# Substitutions in a minibinder against a DUF222 protein

The binder covered a surface of loops and flanking helices, where exposed aromatic and aliphatic side chains lay among charged groups. This surface belonged to a DUF222 domain-containing protein from Streptomycetaceae, and the binder was a three-helix design of 63 residues.

Target sequence: MQTWEAALERLCAVHVPEDESAELPDDLFDAVDQLIAAYGADDIAEIIAQAVRSGRITVRQATTCLGVAQWSGTDNGAALRRTLDDWVRRADDTARLHMALHQGMWLLPTATEMHAKLTEIAVRYPEHQAVCRYLISTRPAHAQP

Starting binder: EIFLLNFVKNNGKISLFEYREIFFEALRELSEEDPSFDPTSEEGIIKTAEKIIILIPEYQAKK

The predicted pose of the binder on its target:
């Protein structure tokens, strides 16, 4: 049985196209599935974040790997989603913010919470302002009586 | 269950941009159907995955 460290090295070596209109490679899906199986847990977010910190994988490539991981695993990505939401709530690491904010999804349970937090992040982190404003624009806020 | 990954592997590939577009469409439809929809809950995640599976072939038919 391969160790999860070997599976992680395979994942770090998979080429992810810079052109987002290009099809995602089969090797990416296989490498993510193999890592989750070898690691023995569905939530690989922290080991991916550590690989980014150590320079083994770029933030852009890691972001896409996590996007695929949300569709893998036996819990349909529930544990991973909680970790991404935690990264957003903590808002203390710009690389983790990048990975969570560029998933192309609604973060946090309600539009009110997401709008408030992403507005805060946009002020604190100018490099994330554009994506925060975009995500806010995709999720209608409910009017309160 | 990993049925969404298996569906994508067996039914053709889409780009990262297409994944994101389909994802937002699924979220919008579910939110319109149920004002209390929570995309981060286990039930919400499952409903989102089920909606995406329905939307992928519709999206691909329009390409």
């Amino acid at each position: 049985m391969q160790t999860w460290e070997a599976a992680l090295e395979r994942l770090c070596a998979v080429h992810v196209p810079e052109d987002e209109s290009a099809e995602l490679p089969d090797d990416l899906f296989d490498a993510v599935d193999q890592l989750i199986a070898a690691y023995g847990a569905d939530d690989i977010a922290e080991i991916i974040a550590q690989a980014v910190r150590s320079g083994r994988i770029t933030v852009r490539q890691a972001t896409t790997c996590l996007g695929v991981a949300q569709w893998s695993g036996t819990d349909n990505g529930a544990a991973l989603r909680r970790t991404l939401d935690d990264w957003v709530r903590r808002a203390d690491d710009t690389a983790r913010l990048h990975m969570a904010l560029h998933q192309g999804m609604w973060l946090l349970p309600t539009a009110t919470e997401m709008h408030a937090k992403l507005t805060e992040i946009a002020v604190r982190y100018p490099e994330h302002q554009a994506v925060c404003r975009y995500l806010i624009s995709t999720r209608p806020a409910h009017a309160q009586p | 269950e990993i049925f969404l990954l298996n569906f994508v592997k067996n039914n053709g590939k889409i780009s990262l941009f297409e994944y994101r577009e389909i994802f937002f469409e699924a979220l919008r439809e579910l939110s319109e159907e149920d004002p209390s929809f929570d995309p981060t809950s286990e039930e919400g995640i499952i409903k989102t995955a089920e909606k995406i599976i329905i939307l992928i072939p519709e999206y691909q038919a329009k390409k």

All structures and outcomes described here were predicted by a model, and none was measured. Each mutant was made from the running best, initially the starting binder, and compared with it.

## L4P and R28Q

Leu4, in binder helix 1, rested on target Trp71, while Arg28 in helix 2 grazed target Trp106. The mutant was about equal by the score and was set aside. Pro4 kept the Trp71 contact, and Gln28 lay against Trp106 and hydrogen-bonded to the target's Thr138 backbone, without evident net benefit.

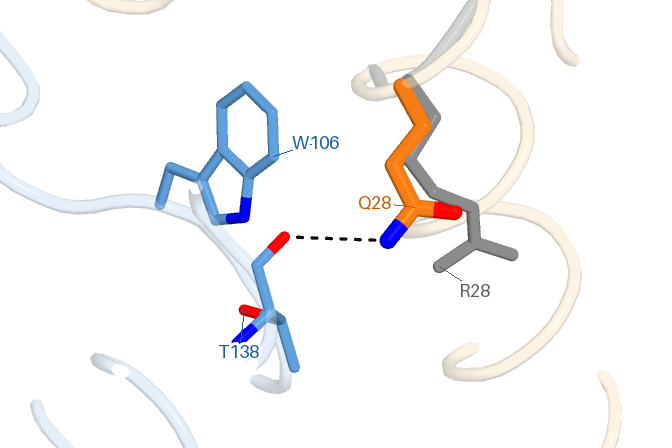
R28Q beside target Trp106 and Thr138, with the old side chain gray, the new one orange and target residues blue. Dashes in these pictures mark polar contacts in a single prediction; the text follows the consensus of the predictions, so the two can differ.

## F3N and L4P

Binder loop residue Phe3 only brushed target Asn76, and Leu4 lay on target Trp71. Replacing both was predicted to stabilize the complex, and this mutant became the running best. Asn3 and Pro4 both met Trp71, while binder Leu5 reached target Val68. Asparagine often caps a helix and proline suits its first turn, so the pair may have settled the start of helix 1.

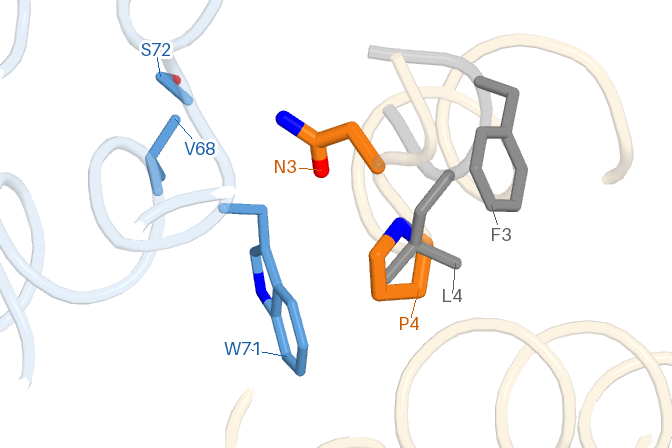
F3N and L4P near target Val68, Trp71 and Ser72, with the old binder laid onto the new pose.

## I14L and L16I

Binder loop residue Ile14 had no steady partner, whereas Leu16 in helix 2 touched target Glu20 and shared a backbone hydrogen bond with it. The mutant was inferior by the score. Ile16 kept both interactions and added target Leu24, and Leu14 skimmed target Glu23. Binder Glu42 lost its contacts, hinting at a shift across the interface.

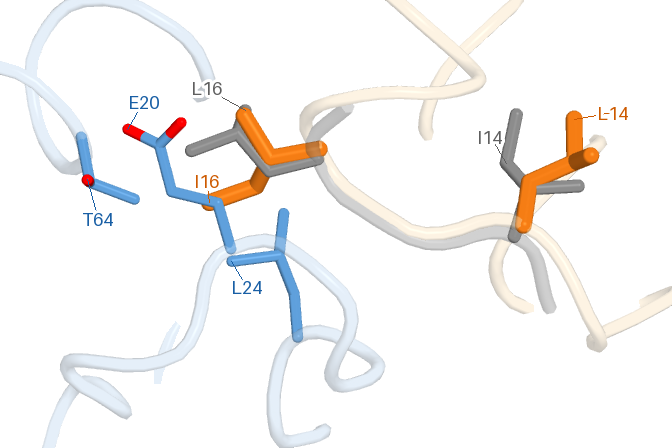
L16I and I14L with target Glu20, Leu24 and Thr64.

## F23G and I56V

Phe23 in binder helix 2 lay against target Trp71 and Met105, while Ile56 in helix 3 made no lasting contact. Expected to be a stronger binder, this mutant became the running best. Neither new residue steadily touched the target, but binder Glu21 and Arg28 gained hydrogen bonds to target Tyr134 and the Thr138 backbone, respectively. Removing the ring may have let helix 2 settle differently, although neither substitution was tested alone.

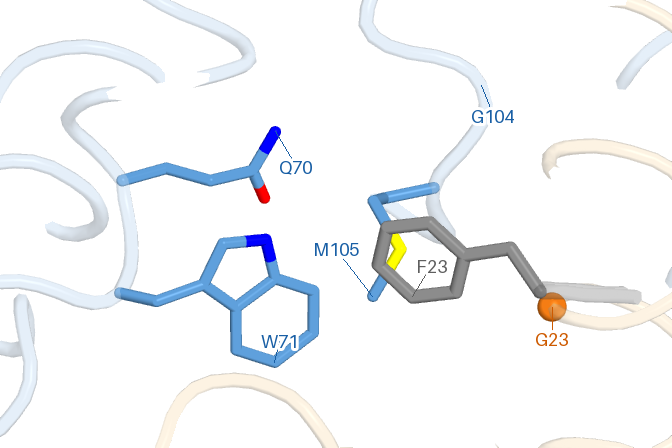
F23G with target Gln70, Trp71, Gly104 and Met105.

## L27V and I46Q

Leu27 in binder helix 2 spanned target Met105 and Trp106, and Ile46 in helix 3 met target Asn76. The substitutions were predicted to destabilize the complex. Gln46 hydrogen-bonded to Asn76, but binder Glu42 lost its own bond there, and the shorter Val27 no longer reached Met105. Either loss could have mattered.

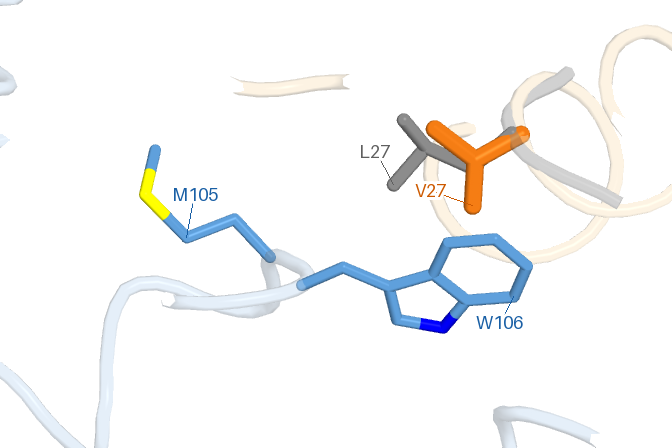
L27V beside target Met105 and Trp106.

## I2F and R20Y

Ile2, near the binder's amino terminus, grazed target Trp71. Arg20 in helix 2 formed a salt bridge with target Glu20 and touched Gly104. Predicted binding was essentially unchanged, so the running best stood. Phe2 found no steady partner, and Tyr20 kept only Gly104, suggesting that the salt bridge was dispensable.

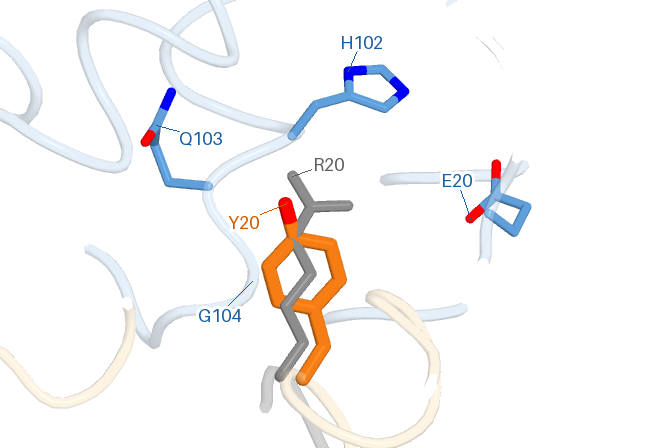
R20Y among target Glu20, His102, Gln103 and Gly104.

## S15N and F17Y

Binder loop residue Ser15 contacted target Ser21, and Phe17 in helix 2 lightly touched target Glu20. By the score, the mutant was comparable to the running best, which stayed. Asn15 and Tyr17 reproduced the old contacts, consistent with tolerant, peripheral positions.

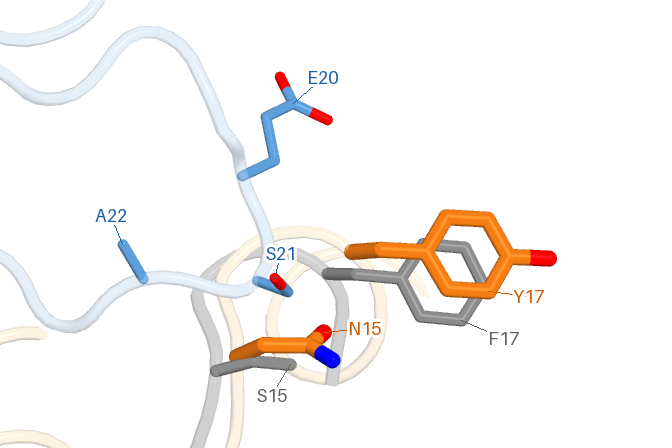
S15N and F17Y along target Glu20, Ser21 and Ala22.

## F17E and L27Q

Binder Phe17 scarcely met target Glu20, while Leu27 covered target Met105 and Trp106. The mutant was expected to bind about as well and was not kept. Glu17 remained marginal. Gln27 retained both partners and hydrogen-bonded to the Trp106 backbone, so its length apparently let it stand in for leucine.

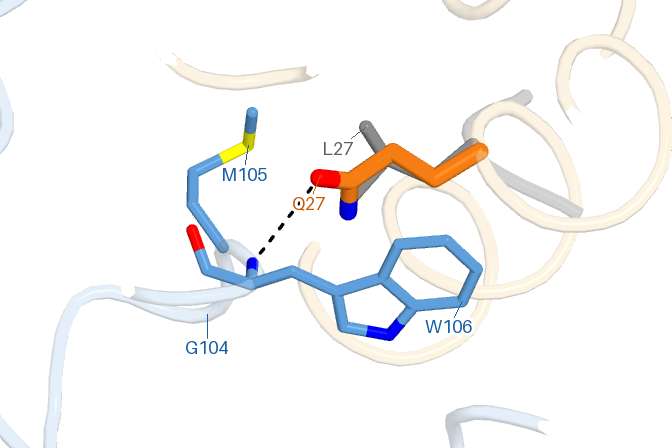
L27Q with target Gly104, Met105 and Trp106.

## L5A and L27Q

Leu5 in binder helix 1 sat against target Leu24, Phe29 and Val68, and Leu27 against target Met105 and Trp106. A weaker binder was predicted. Ala5 kept Phe29 but traded Leu24 and Val68 for target Trp71 and Ser72. Because L27Q had been tolerated before, the loss of leucine from this hydrophobic patch was the likelier cause.

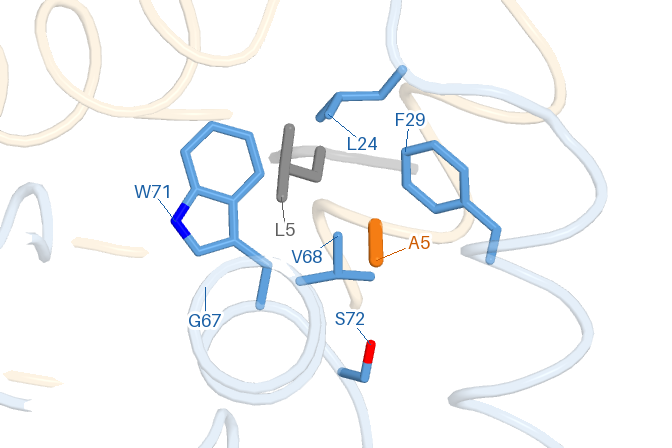
L5A among target Leu24, Phe29, Val68, Trp71 and Ser72.

## P4Q and F24L

Binder Pro4 touched target Trp71, and Phe24 in helix 2 nestled among target Gly104, Met105, Trp106, Tyr134, Leu135 and Thr138. This pair proved inferior by the score. Gln4 still met Trp71, but Leu24 retained only Tyr134 and Thr138. Leucine probably underfilled the pocket, though rearranged contacts around helix 1 may also have contributed.

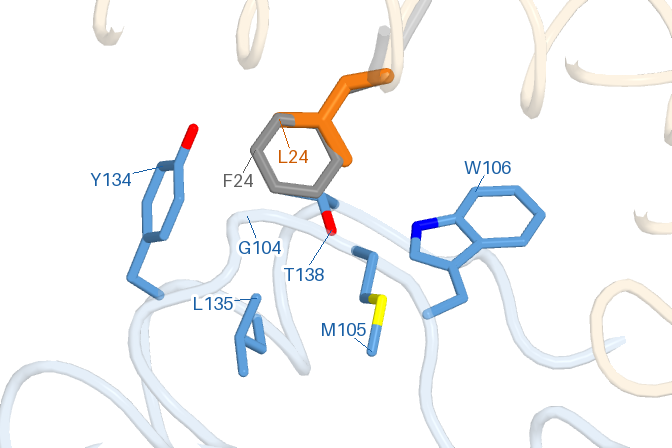
F24L among target Gly104, Met105, Trp106, Tyr134, Leu135 and Thr138.

## I14Y and L16V

Binder Ile14 lacked a steady contact, while Leu16 touched target Glu20 and Leu24 and made its backbone bond to Glu20. The substitutions were predicted to destabilize the complex greatly. Tyr14 reached target Glu23, but Val16 kept only Leu24. Losing the backbone bond may have deepened the penalty, and binder Asn3 and Pro4 also left target Trp71.

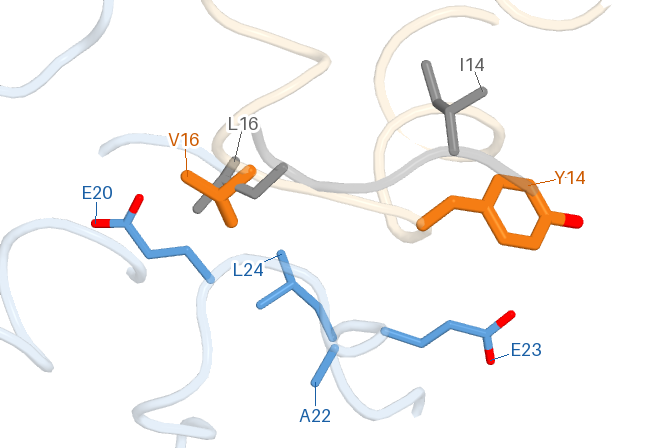
L16V and I14Y near target Glu20, Ala22, Glu23 and Leu24.

## I14E and F17Y

Neither binder Ile14 nor Phe17 engaged the target beyond the latter's glancing contact with Glu20. The mutant was expected to be a weaker binder. Both new residues touched the target only lightly, and binder Pro39 lost its backbone hydrogen bond to target Arg81. The earlier tolerance of F17Y pointed toward position 14, but local contacts gave no clear reason.

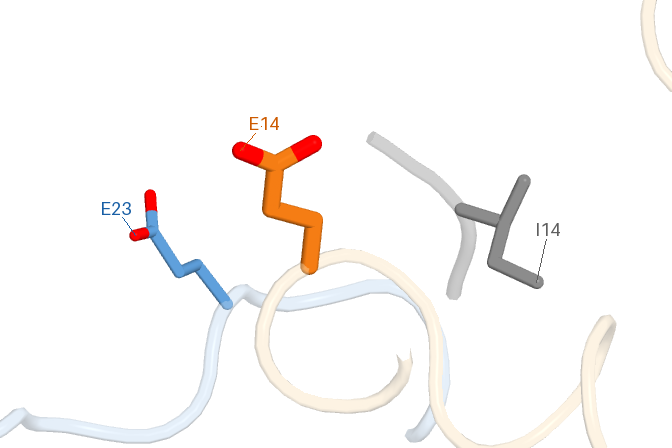
I14E near target Glu23, with the old binder laid onto the new pose.

## L16Y and A49V

Binder Leu16 adjoined target Glu20 and Leu24, and Ala49 in helix 3 touched target Trp71. By the score, the result was inferior. Tyr16 kept the backbone bond but left Leu24 for target Thr63, Thr64 and His102, while Val49 exchanged Trp71 for target Asn76. Either larger side chain may have displaced the binder.

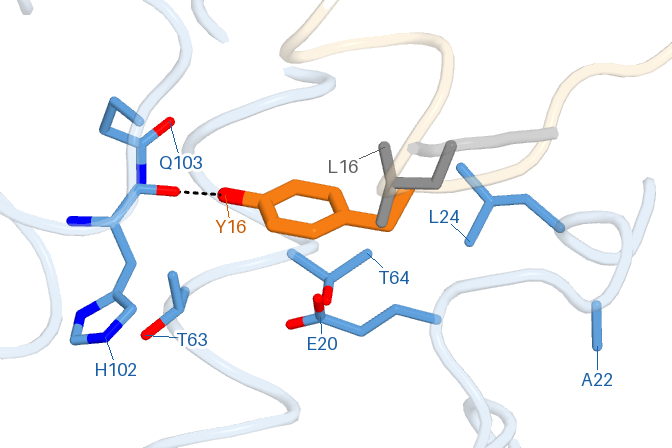
L16Y with target Glu20, Leu24, Thr63, Thr64 and His102.

## L27Q and E42S

Binder Leu27 lay over target Met105 and Trp106. Glu42 in helix 3 contacted target Asp75 and hydrogen-bonded to Asn76. Predicted stability hardly changed, and the running best was retained. Gln27 again kept its partners and bonded to the Trp106 backbone, while Ser42 merely brushed target Asp75 and Ala78. The Glu42 contacts therefore seemed nonessential.

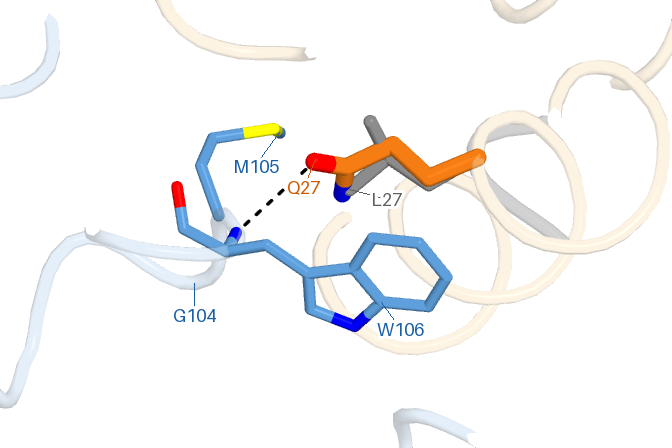
L27Q against target Gly104, Met105 and Trp106.

## L5H and K9V

In binder helix 1, Leu5 and Lys9 shared target Phe29, with Leu5 also reaching Leu24 and Val68. Replacing them was predicted to destabilize the complex. Both new residues kept Phe29, and His5 hydrogen-bonded to target Asp33 and Ser72. Like alanine, however, histidine gave up Leu24 and Val68, and polar bonds apparently did not compensate.

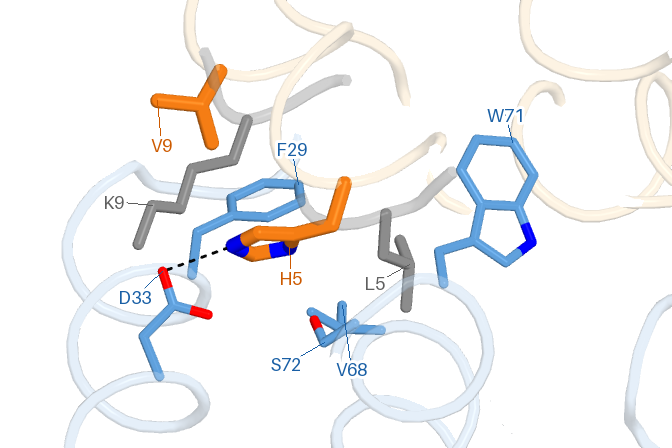
L5H and K9V near target Phe29, Asp33, Val68, Trp71 and Ser72, with the old binder laid onto the new pose.

## L16N and L27W

Binder Leu16 rested on target Glu20 and Leu24, and Leu27 on target Met105 and Trp106. This mutant was expected to be a much weaker binder. Asn16 preserved the backbone bond but lost the side-chain packing, whereas Trp27 kept both partners. The lost packing was a plausible cause, although the bulk of tryptophan could not be excluded.

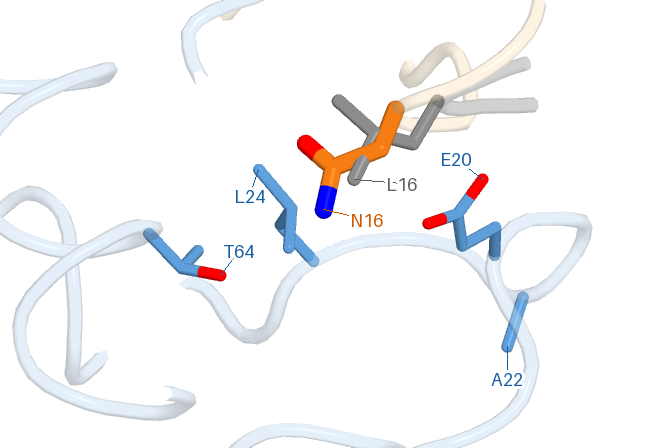
L16N with target Glu20, Ala22, Leu24 and Thr64.

## E21Y and D38I

Glu21 in binder helix 2 hydrogen-bonded to target Tyr134, and loop residue Asp38 touched target Pro109. The mutant was roughly level by the score and was not adopted. Ile38 kept Pro109, while Tyr21 had no steady contact, suggesting that the Tyr134 bond contributed little.

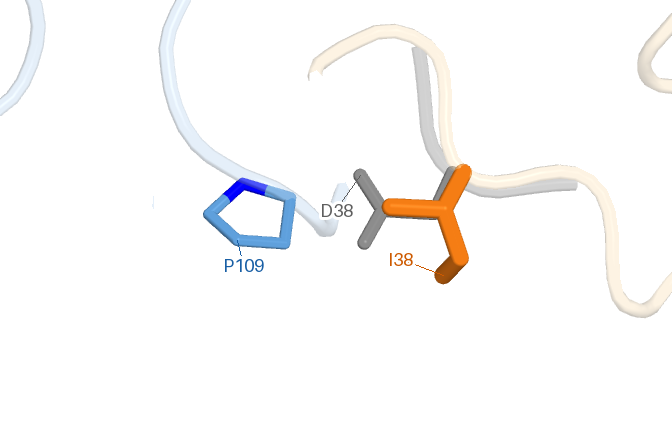
D38I beside target Pro109.

## The design carrying F3N, L4P, F23G and I56V

The best design overall carried these four substitutions. It was far superior to the starting binder by the score, and its interface was predicted with confidence.

Final binder: EINPLNFVKNNGKISLFEYREIGFEALRELSEEDPSFDPTSEEGIIKTAEKIIILVPEYQAKK

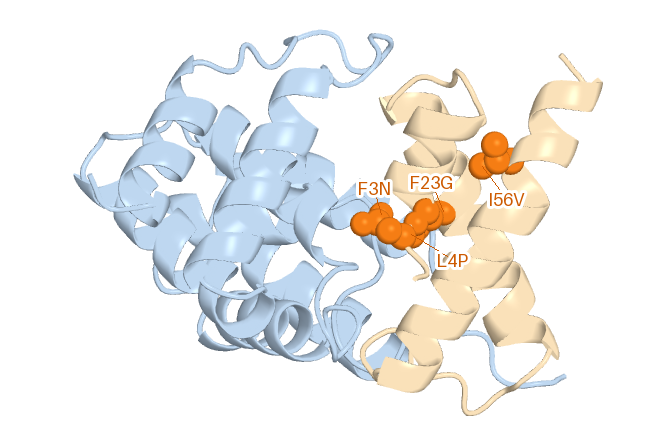
The final complex, with the target pale blue, the binder pale orange and side chains that differ from the start as orange spheres.

The predictions favored three hydrophobic anchors on the binder: Leu5 against target Leu24, Phe29 and Val68; Leu16 against target Leu24, with a backbone bond to Glu20; and aromatic Phe24 between the target's Trp106 loop and Tyr134 helix. They also favored binder Asn3 with Pro4 beside target Trp71, and Gly23 together with Val56. At binder position 27, either leucine or glutamine spanned target Met105 and Trp106.

Binder positions 15, 17, 20, 21, 38 and 42 tolerated the replacements tried, and additional hydrogen bonds brought no reliable gain. Although paired substitutions left individual effects uncertain, the predictions argued against a small or polar residue at position 5, a smaller residue at 24, valine at 27, and replacing Ile14 or Leu16.